Mutations in an antibody Fv modelled against a DUF4031 protein

The target is a DUF4031 domain-containing protein from Propionibacteriales.

Target sequence: MTVYVDDYRTEARVGHLTARWSHLMADSVAELVAFAGRLGLQPAWLQDKPGGVHFDVTDPTRTEAIRLGAVPIRCRSEEWRRVVDEARQQHSGPRRPRRYPVEPG

Starting Fv, with heavy (HC) and light (LC) chains each numbered sequentially: VH: QVQLKESGPGLVAPSQSLSITCTVSGFLLSIFDISWIRQPPGKGLEWLGVIWAKGKKHYNSAFLSRLSISKDNSKSQVFLKMNSLQTDDTAIYYCVRFYYAISDVWGAGTTVTVSS VL: DVLMTQTPLSLPVSLGDQASISCRSSQSLLDKNGDNLLEWYLQKPGQSPQLLIYKASNRDSGVPDRFSGSGSGTDFTLKINRVEAEDLGLYYCFQNLEPPLTFGGGTKLEIK

Structure prediction before any mutation:
């Protein structure tokens, strides 16, 4: 039962504020949603995409996630690839061919 | 349970200052932004300003000279102060949770009446 | 400042009718990420505003699917497919792109 947060930390402007964004993922959707709730995130903000089920989190949210026990993982590491592969399998829509590597986002 | 609760003075005399406290629960002020919005009687909604998770503030220029927003993350409290009140500052005052481009949870509001 | 113009100001309906509310902004609400930063709220009598729609077309959690938002840039529409008694009240659009953050003037959805 493990929740992960990557180090994507890519700058994007959202509304009138610029923030750095990373991805929160987990071994299951239920674990992910429960953990996101502890951060105060709404279930509706879950990104259920063929590229992997995740929440988008800002740097302050990422910091709190790690304090609460999320495992920090480095983008493009072997551990990250395994976590993303699991997140892709959690997608509720049409199954995607394995020939498309998934980037965070 | 995400909640915001405003607590204010109710009645304030003209020319005096307003202080309202927004107490939040179910989320951290270090993660979420808080805006103040008011609604005068029988009128629409008016944005006053925001304090962001990292502490930066942005005020509506119409109120810039007399408005101050601050917070105490450890107490889960956000503070609104407005000086030089007049009768047209009578309104319901709301604190509202933002996560950047989504303003998803409102407090119940506190009514402030500015009257002699 | 971004001006938000709602029409109509009052929308009388019978229960079961389709209702449509327009919001027009004085400048584009499209941000650099391709999102329209436009929200819709319902304020029922005696209550604070409730979020219905964010980013022009996404329903908030628990909002019935009879509510839909559409539009892009400067022209936006909230549609209620079959109006129910619980849908009556004041509807506001809100732009979250540029300070000062601004609301439309409101549309009262009421029984004929």
């Amino acid at each position: 039962m493990t929740v992960y947060v990557d180090d994507y930390r890519t700058e994007a402007r959202v509304g009138h504020l610029t923030a750095r964004w990373s991805h929160l993922m987990a071994d299951s959707v239920a674990e992910l949603v429960a953990f996101a709730g502890r951060l105060g995130l709404q279930p509706a903000w879950l990104q259920d995409k063929p590229g992997g089920v995740h929440f988008d989190v800002t740097d302050p949210t990422r910091t709190e996630a790690i304090r609460l026990g999320a495992v920090p993982i480095r983008c493009r590491s072997e551990e990250w690839r395994r976590v993303v592969d699991e997140a892709r399998q959690q997608h509720s829509g049409p199954r995607r061919p394995r020939r498309y590597p998934v980037e965070p986002g | 349970q995400v909640q915001l609760k405003e607590s204010g003075p109710g009645l304030v005399a003209p020319s005096q200052s307003l202080s309202i406290t927004c107490t939040v629960s179910g989320f951290l002020l270090s993660i979420f932004d808080i805006s103040w919005i008011r609604q005068p009687p029988g009128k629409g909604l008016e944005w006053l300003g925001v304090i962001w998770a990292k502490g930066k503030k942005h005020y509506n220029s119409a109120f810039l000279s007399r408005l101050s927003i601050s917070k105490d993350n450890s107490k889960s409290q956000v503070f609104l102060k407005m000086n030089s009140l007049q009768t047209d500052d009578t309104a319901i005052y709301y604190c509202v949770r933002f996560y950047y481009a989504i303003s998803d949870v409102w407090g119940a509001g506190t009514t402030v009446t500015v009257s002699s | 400042d971004v001006l938000m113009t709602q029409t109509p100001l009052s929308l009388p309906v019978s229960l079961g009718d389709q209702a449509s509310i327009s919001c027009r902004s004085s400048q584009s609400l499209l941000d650099k990420n391709g999102d329209n930063l436009l929200e819709w709220y319902l304020q029922k009598p005696g209550q604070s505003p409730q979020l219905l729609i964010y980013k022009a077309s996404n329903r908030d959690s628990g909002v019935p699917d009879r509510f839909s938002g559409s539009g892009s840039g400067t022209d936006f529409t909230l549609k209620i497919n079959r109006v129910e008694a619980e849908d009556l009240g004041l509807y506001y659009c809100f732009q979250n792109l540029e300070p000062p953050l601004t609301f439309g003037g409101g549309t009262k959805l009421e029984i004929k």

All structures and effects on binding described here come from computation, not from measurement.

The first candidate is HC I31H + LC S61I + LC N96D + LC E98Y. HC Ile31 rests against the target's Thr61 and Glu64 (residues without a chain label are the target's). LC Glu98 forms a salt bridge with Arg13, LC Ser61 grazes Ala44, and LC Asn96 grazes Gly15 and His16. Predicted affinity falls sharply, and the starting design remains the incumbent. No reliable complex emerges, so the cause cannot be assigned among the four mutations.

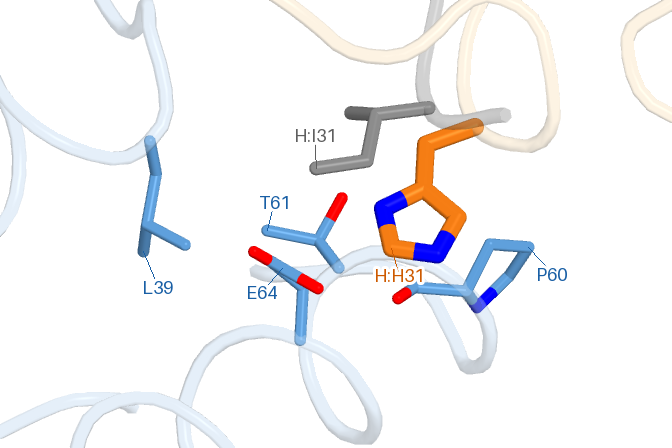
HC I31H near Pro60, Thr61 and Glu64, with the old side chain gray, the new one orange and target residues blue. Throughout, dashed lines are the polar contacts of just the one model drawn; the text counts only contacts that most of the models share.

The next candidate is HC R97K + LC L101F. HC Arg97, at the base of CDR-H3, hydrogen-bonds to the backbone of Gly40, and LC Leu101 lies against His16. The predicted effect is strongly negative, and the Fv cannot be placed with confidence. Lysine keeps the charge but may not reach the backbone as arginine does, while phenylalanine may crowd His16.

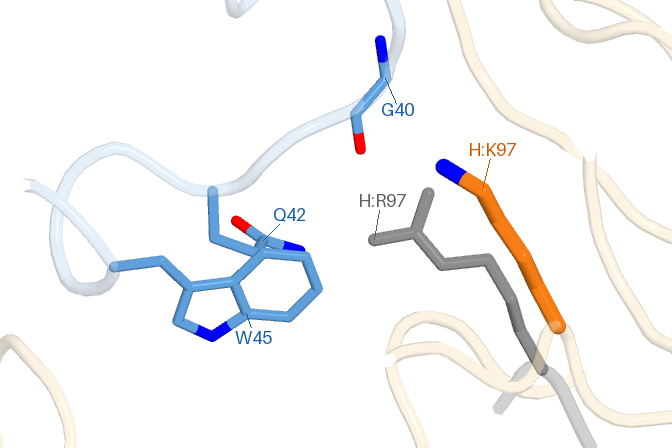
HC R97K beside Gly40, Gln42 and Trp45.

HC I31Y + HC Y99Q alters both CDR-H1 and CDR-H3. HC Ile31 contacts Thr61 and Glu64, while HC Tyr99 nestles against Trp21, Leu41 and Trp45 and hydrogen-bonds to Thr58 and Thr61. By the model, this candidate is far less likely to bind. Its binding mode is unresolved. Glutamine can hydrogen-bond but lacks a ring to cover the tryptophans, a plausible cost alongside the added bulk at HC 31.

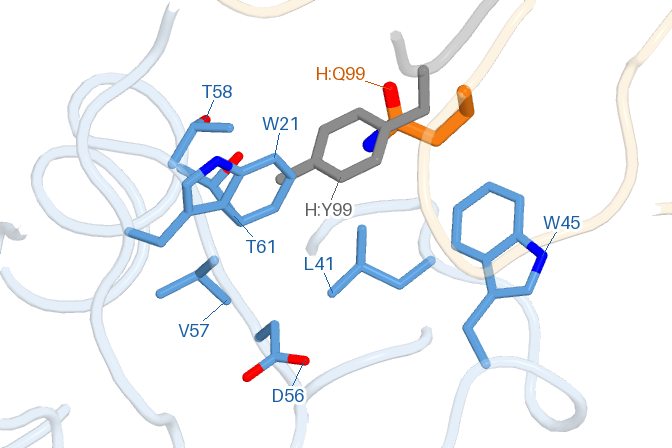
HC Y99Q among Trp21, Leu41, Trp45, Thr58 and Thr61.

LC L97F changes a CDR-L3 leucine that makes only glancing contact with Arg13, Gly15 and His16. The candidate outperforms the starting design in silico and becomes the incumbent. The backbone of LC Phe97 hydrogen-bonds to that of His16, while the salt bridge between LC Glu98 and Arg13 disappears. Since the new bond involves no side chain, the ring probably helps indirectly, by settling the loop differently against the target.

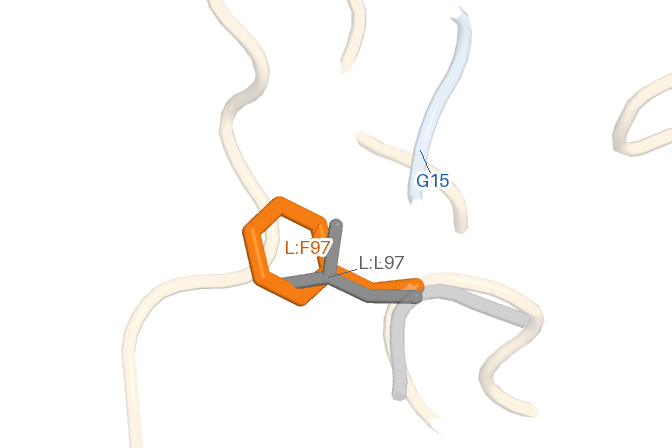
LC L97F next to Gly15.

In HC I31F + HC Y99F, two positions become phenylalanine. In the incumbent, HC Ile31 contacts Pro60, Thr61 and Glu64, and HC Tyr99 contacts Trp21, Leu41 and Trp45 and hydrogen-bonds to Thr61. The pair is predicted to destabilize the complex severely, leaving no dependable structure. Either the missing hydroxyl at HC 99 or a ring too large for HC 31 could be responsible.

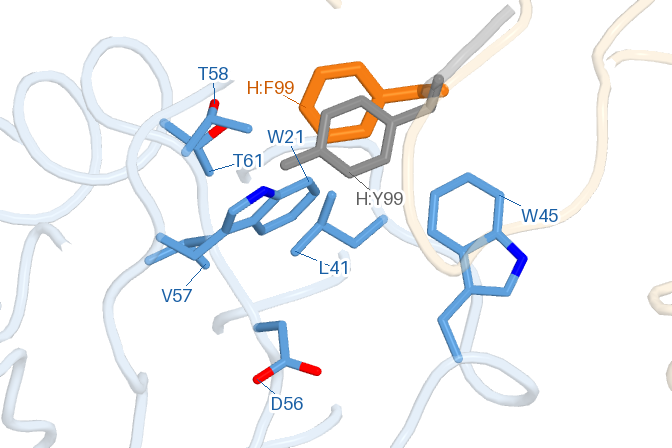
HC Y99F with Trp21, Leu41, Trp45, Thr58 and Thr61.

HC D104A + LC Y54A shortens two side chains that lie against Trp45. HC Asp104 also hydrogen-bonds to Gln42, and LC Tyr54, a framework residue, to the backbone of Ala44. Predicted affinity falls steeply, and the model settles on no orientation. Two alanines would remove both hydrogen bonds and much of the cover over Trp45, which probably explains the loss.

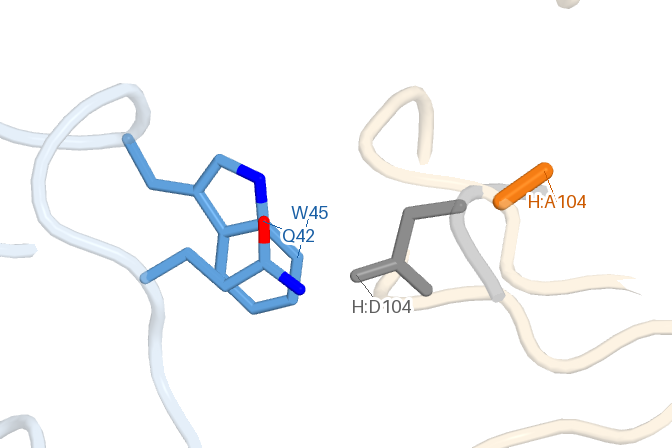
HC D104A facing Gln42 and Trp45.

HC I31V + LC L37F follows. HC Ile31 sits on the helical residues Pro60, Thr61 and Glu64, and LC Leu37 sits on Gly15. The candidate underperforms in silico by a wide margin and yields no trustworthy complex. Valine gives up one carbon of packing, and phenylalanine may be too bulky so close to the target's backbone, but the two effects cannot be separated.

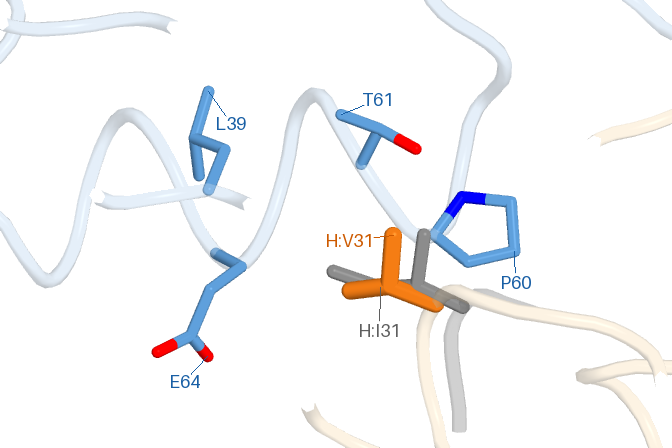
HC I31V near Leu39, Pro60, Thr61 and Glu64.

The next pair is HC S30N + HC I102A. HC Ser30 only brushes Pro60, whereas HC Ile102 presses against Trp45. The predicted effect is large and negative, and the contacts cannot be determined. The loss of a branched hydrophobic side chain from the tryptophan's surface is the likelier cause, although the asparagine may contribute.

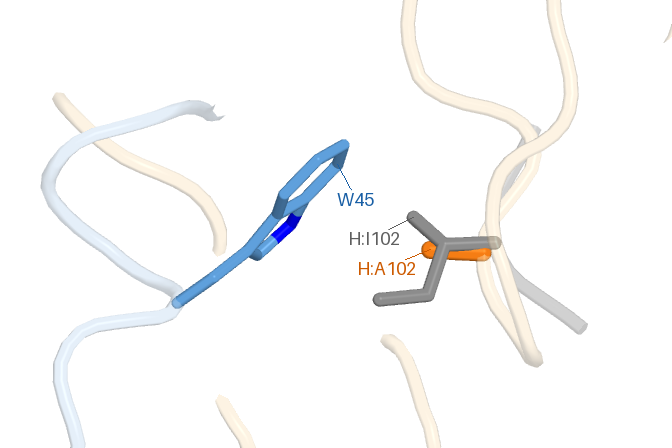
HC I102A beside Trp45.

HC L28P + HC Y99H replaces a leucine that contacts Glu64 and the tyrosine that bonds to Thr61 amid Trp21, Leu41 and Trp45. The model rates this candidate much less likely to bind and gives it no firm placement. Histidine is aromatic but shorter and more polar than tyrosine, so it may fail to span the site. Proline could also distort CDR-H1.

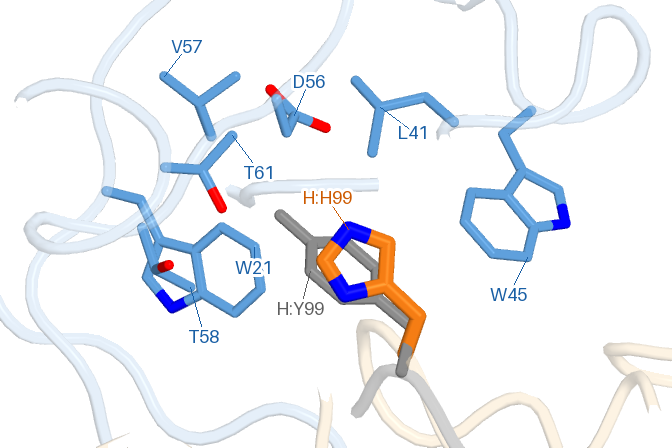
HC Y99H among Trp21, Leu41, Trp45 and Thr61.

HC Y99R + LC F97L substitutes the same tyrosine and restores the original leucine in CDR-L3, where LC Phe97 shares a backbone hydrogen bond with His16. Predicted affinity falls far below the incumbent's, with no credible complex. The reversion undoes an earlier gain, and arginine probably adds to the cost by bringing a charge into the largely hydrophobic site formed by Trp21, Leu41 and Trp45.

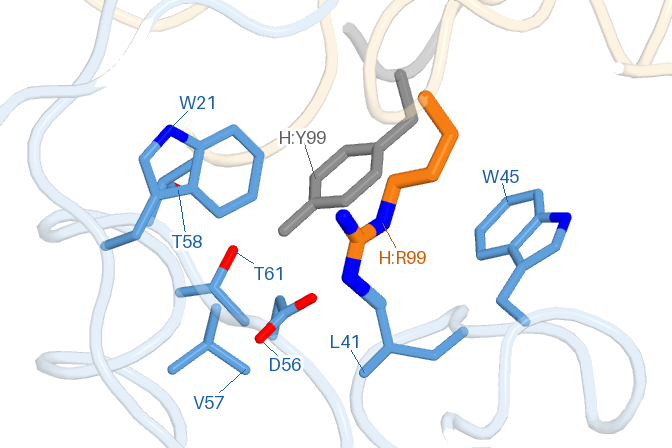
HC Y99R with Trp21, Leu41, Trp45, Asp56 and Thr58.

HC Y99L + HC Y100I + LC S61K + LC L101F changes both CDR-H3 tyrosines. HC Tyr99 occupies the site beside Trp45, and HC Tyr100 lies across Val14, Leu17, Ala19, Trp21 and Thr58. LC Ser61 grazes Pro43 and Ala44, and LC Leu101 grazes His16. The set is predicted to destabilize the complex greatly, and no arrangement is well supported. Aliphatic side chains probably cannot replace the tyrosines' flat rings and hydroxyls, though the LC mutations may also matter.

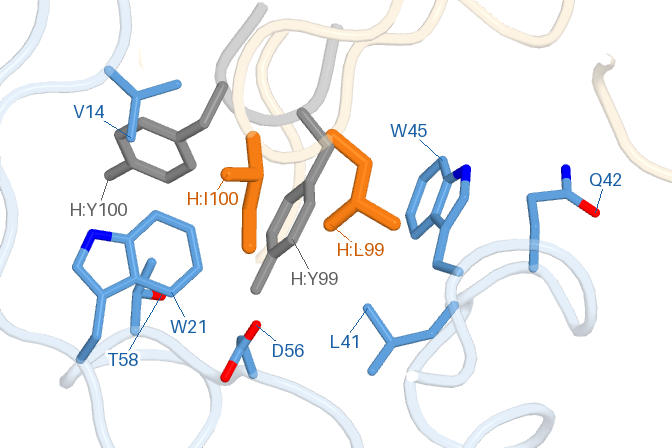
HC Y99L + HC Y100I near Val14, Trp21, Leu41, Trp45 and Thr58.

The next candidate is HC W52L + LC D60E + LC N96V + LC E98D. HC Trp52, in CDR-H2, contacts His16 and Leu17. LC Asp60 has no consistent partner, LC Asn96 brushes Gly15 and His16, and LC Glu98 now only brushes His16. Predicted affinity rises, and all four mutations pass into the new incumbent. HC Leu52 keeps the contact with Leu17, LC Glu60 just reaches Gln42, Ala44 and Trp45, and LC Val96 and LC Asp98 remain marginal to His16. These light contacts do not explain the gain.

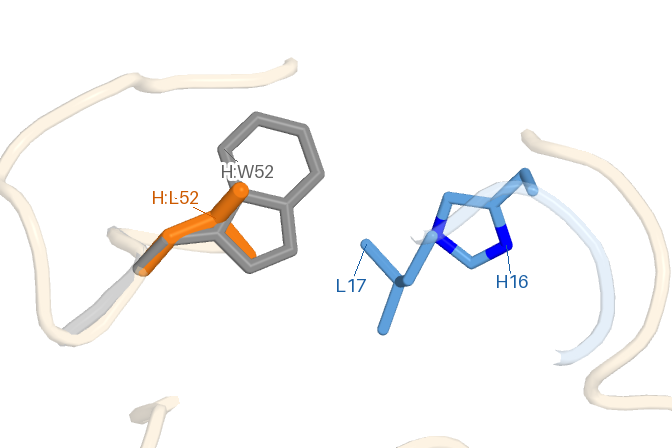
HC W52L next to His16 and Leu17.

HC L52P + HC Y99R replaces the new leucine, which touches Leu17, and the tyrosine, which hydrogen-bonds to Thr61 and the Thr58 backbone beside Trp21, Leu41 and Trp45. In silico the candidate underperforms badly, and its position on the target is uncertain. Arginine again seems a poor substitute for the phenol ring, and proline may also deform CDR-H2.

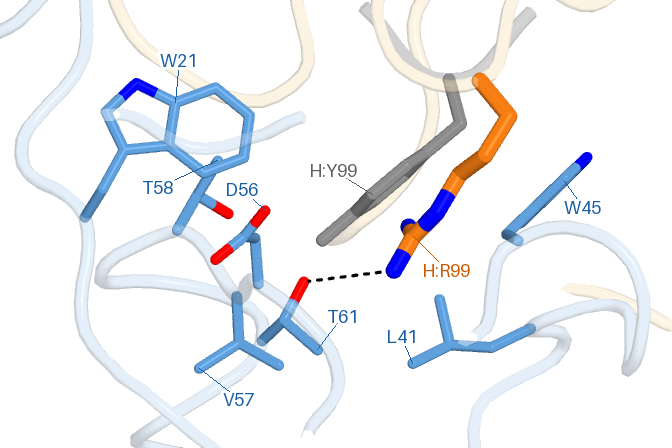
HC Y99R beside Trp21, Trp45, Thr58 and Thr61.

In HC G26S + LC N33Y, the heavy-chain glycine is in slight contact with Gly40, and the CDR-L1 asparagine hydrogen-bonds to the backbone of Arg13. The predicted effect is strongly positive, and this candidate becomes the incumbent. LC Tyr33 retains the bond to Arg13 and adds packing against Ala12 and Val14, while HC Ser26 stays peripheral. Elsewhere, HC His58 meets His16 and HC Tyr99 engages Thr58 more fully, but HC Leu52 leaves Leu17 and LC Phe97 loses its bonding to His16. A ring covering the target's strand is the likeliest source of the gain, although neither mutation is tested alone.

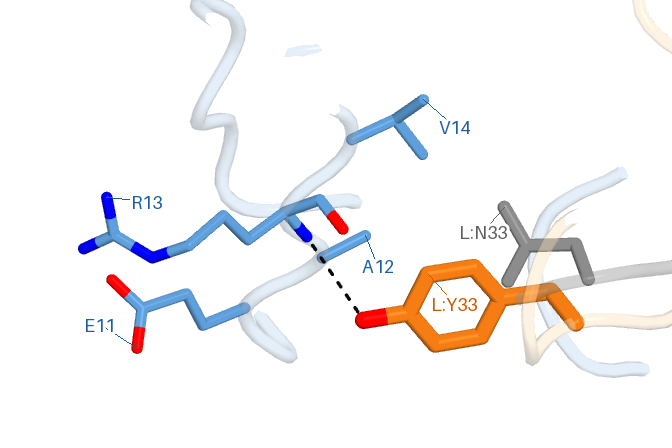
LC N33Y along Glu11, Ala12, Arg13 and Val14.

HC H58Y + HC Y100W enlarges two aromatic residues. HC His58 rests on His16, and HC Tyr100 covers Val14, Leu17, Thr18, Ala19 and Trp21 while hydrogen-bonding to the Ala12 backbone. The candidate is much less likely to bind, by the model. HC Tyr58 gains a bond to the His16 backbone, and HC Trp100 keeps the packing but loses the bond to Ala12. The Fv shifts, separating HC Ile31 from Pro60 and LC Tyr33 from Arg13 and Val14. The extra bulk may displace neighbouring contacts worth more than the new bond.

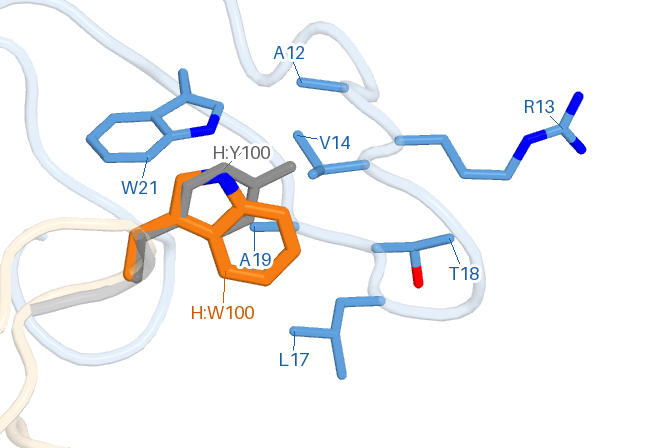
HC Y100W against Ala12, Val14, Leu17, Ala19 and Trp21.

HC Y99R + HC Y100V + HC D104E + LC L37H alters four contact residues. The two tyrosines flank Trp21, HC Asp104 bonds to Gln42 beside Trp45, and LC Leu37 now touches Val14. Predicted affinity falls drastically, and no convincing complex forms. Losing both rings and their hydrogen bonds may be sufficient, so little can be concluded about the glutamate or histidine.

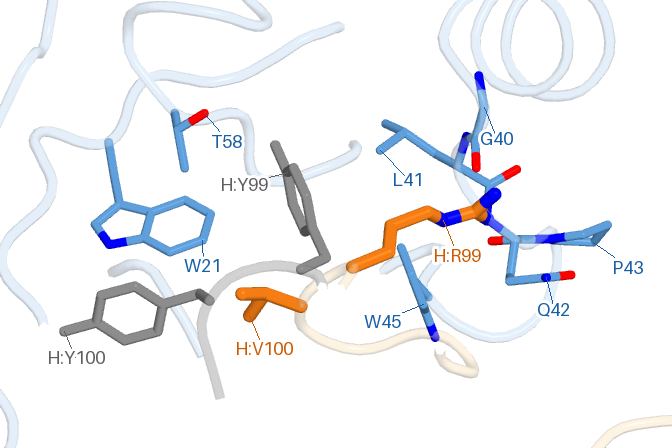
HC Y99R + HC Y100V near Trp21, Leu41, Trp45 and Thr58.

HC Y99F + HC A101V removes the hydroxyl from a tyrosine that hydrogen-bonds to Thr61 and to both the side chain and backbone of Thr58, and enlarges an alanine that skims Leu17. The predicted effect is heavily negative. HC Phe99 still contacts Trp21, Leu41, Trp45 and Thr58 but makes none of the hydrogen bonds, and HC Val101 remains marginal. HC Leu52 regains Leu17, while HC Ile31 loses Pro60 and LC Glu60 loses its contacts with Gln42 and Trp45. Because the ring's packing survives, the hydroxyl is probably what is missed, though the valine cannot be excluded.

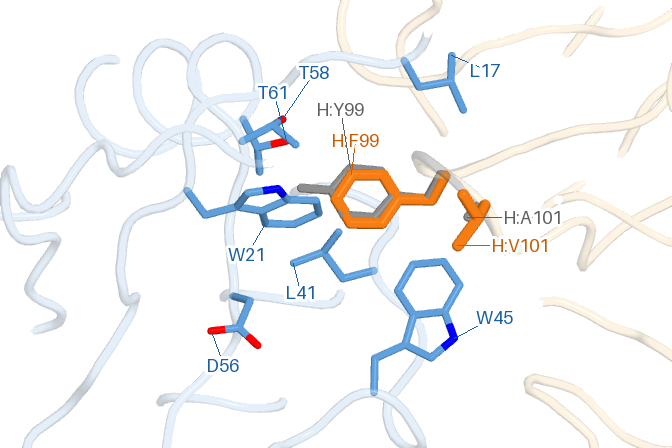
HC Y99F + HC A101V with Leu17, Trp21, Trp45, Thr58 and Thr61.

HC D104Q changes only the aspartate that hydrogen-bonds to Gln42 and lies against Trp45. It is predicted to destabilize the complex substantially, and the model no longer finds a reliable binding mode. Glutamine is longer and uncharged, so this position appears to need a short carboxylate, consistent with the losses in candidates carrying alanine or glutamate here.

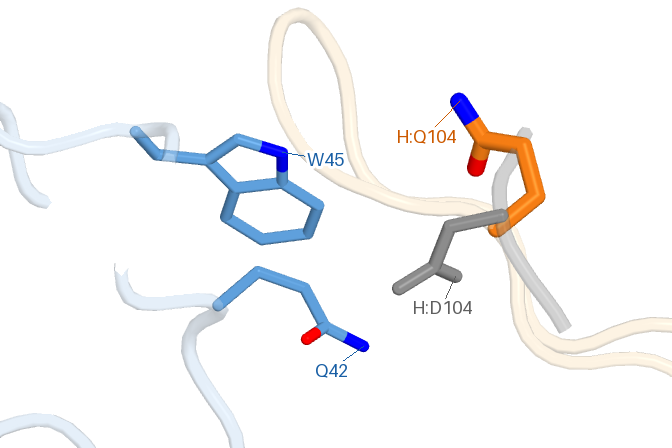
HC D104Q beside Gln42 and Trp45.

The best design overall carries HC G26S + HC W52L + LC N33Y + LC D60E + LC N96V + LC L97F + LC E98D. It far outperforms the starting Fv in silico, and its interface is modelled with confidence.

Final sequence: VH: QVQLKESGPGLVAPSQSLSITCTVSSFLLSIFDISWIRQPPGKGLEWLGVILAKGKKHYNSAFLSRLSISKDNSKSQVFLKMNSLQTDDTAIYYCVRFYYAISDVWGAGTTVTVSS VL: DVLMTQTPLSLPVSLGDQASISCRSSQSLLDKYGDNLLEWYLQKPGQSPQLLIYKASNRESGVPDRFSGSGSGTDFTLKINRVEAEDLGLYYCFQVFDPPLTFGGGTKLEIK

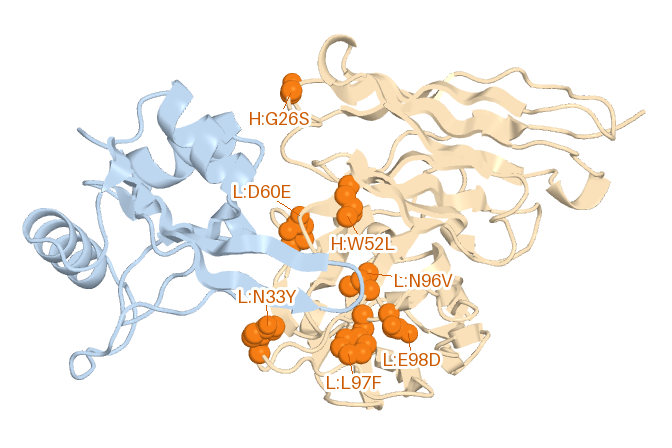
The final complex, with the target pale blue, the Fv pale orange and side chains that differ from the start shown as orange spheres.

The predictions favor an intact CDR-H3 at the centre of this interface. HC Tyr99 supplies a ring for Trp21, Leu41 and Trp45 and a hydroxyl for Thr58 and Thr61, while HC Tyr100 covers the patch from Val14 to Trp21 and bonds to the Ala12 backbone. HC Asp104 provides a short acidic partner for Gln42, HC Arg97 reaches the Gly40 backbone, and HC Ile102 and LC Tyr54 enclose Trp45. A medium-sized aliphatic residue, isoleucine, appears to suit HC 31 against Pro60, Thr61 and Glu64. Apart from HC Asp104, these preferences are inferred from combined mutations.

The predicted gains come from the rim, where the model favors phenylalanine at LC 97 and, probably, tyrosine at LC 33, both of which contact Val14 in the final design. The salt bridge to Arg13 and the tryptophan at HC 52 appear dispensable. The predictions argue against stripping side chains from around Trp45, placing charged or aliphatic residues at HC 99, and making even conservative substitutions that disturb the hydrogen bonds of CDR-H3.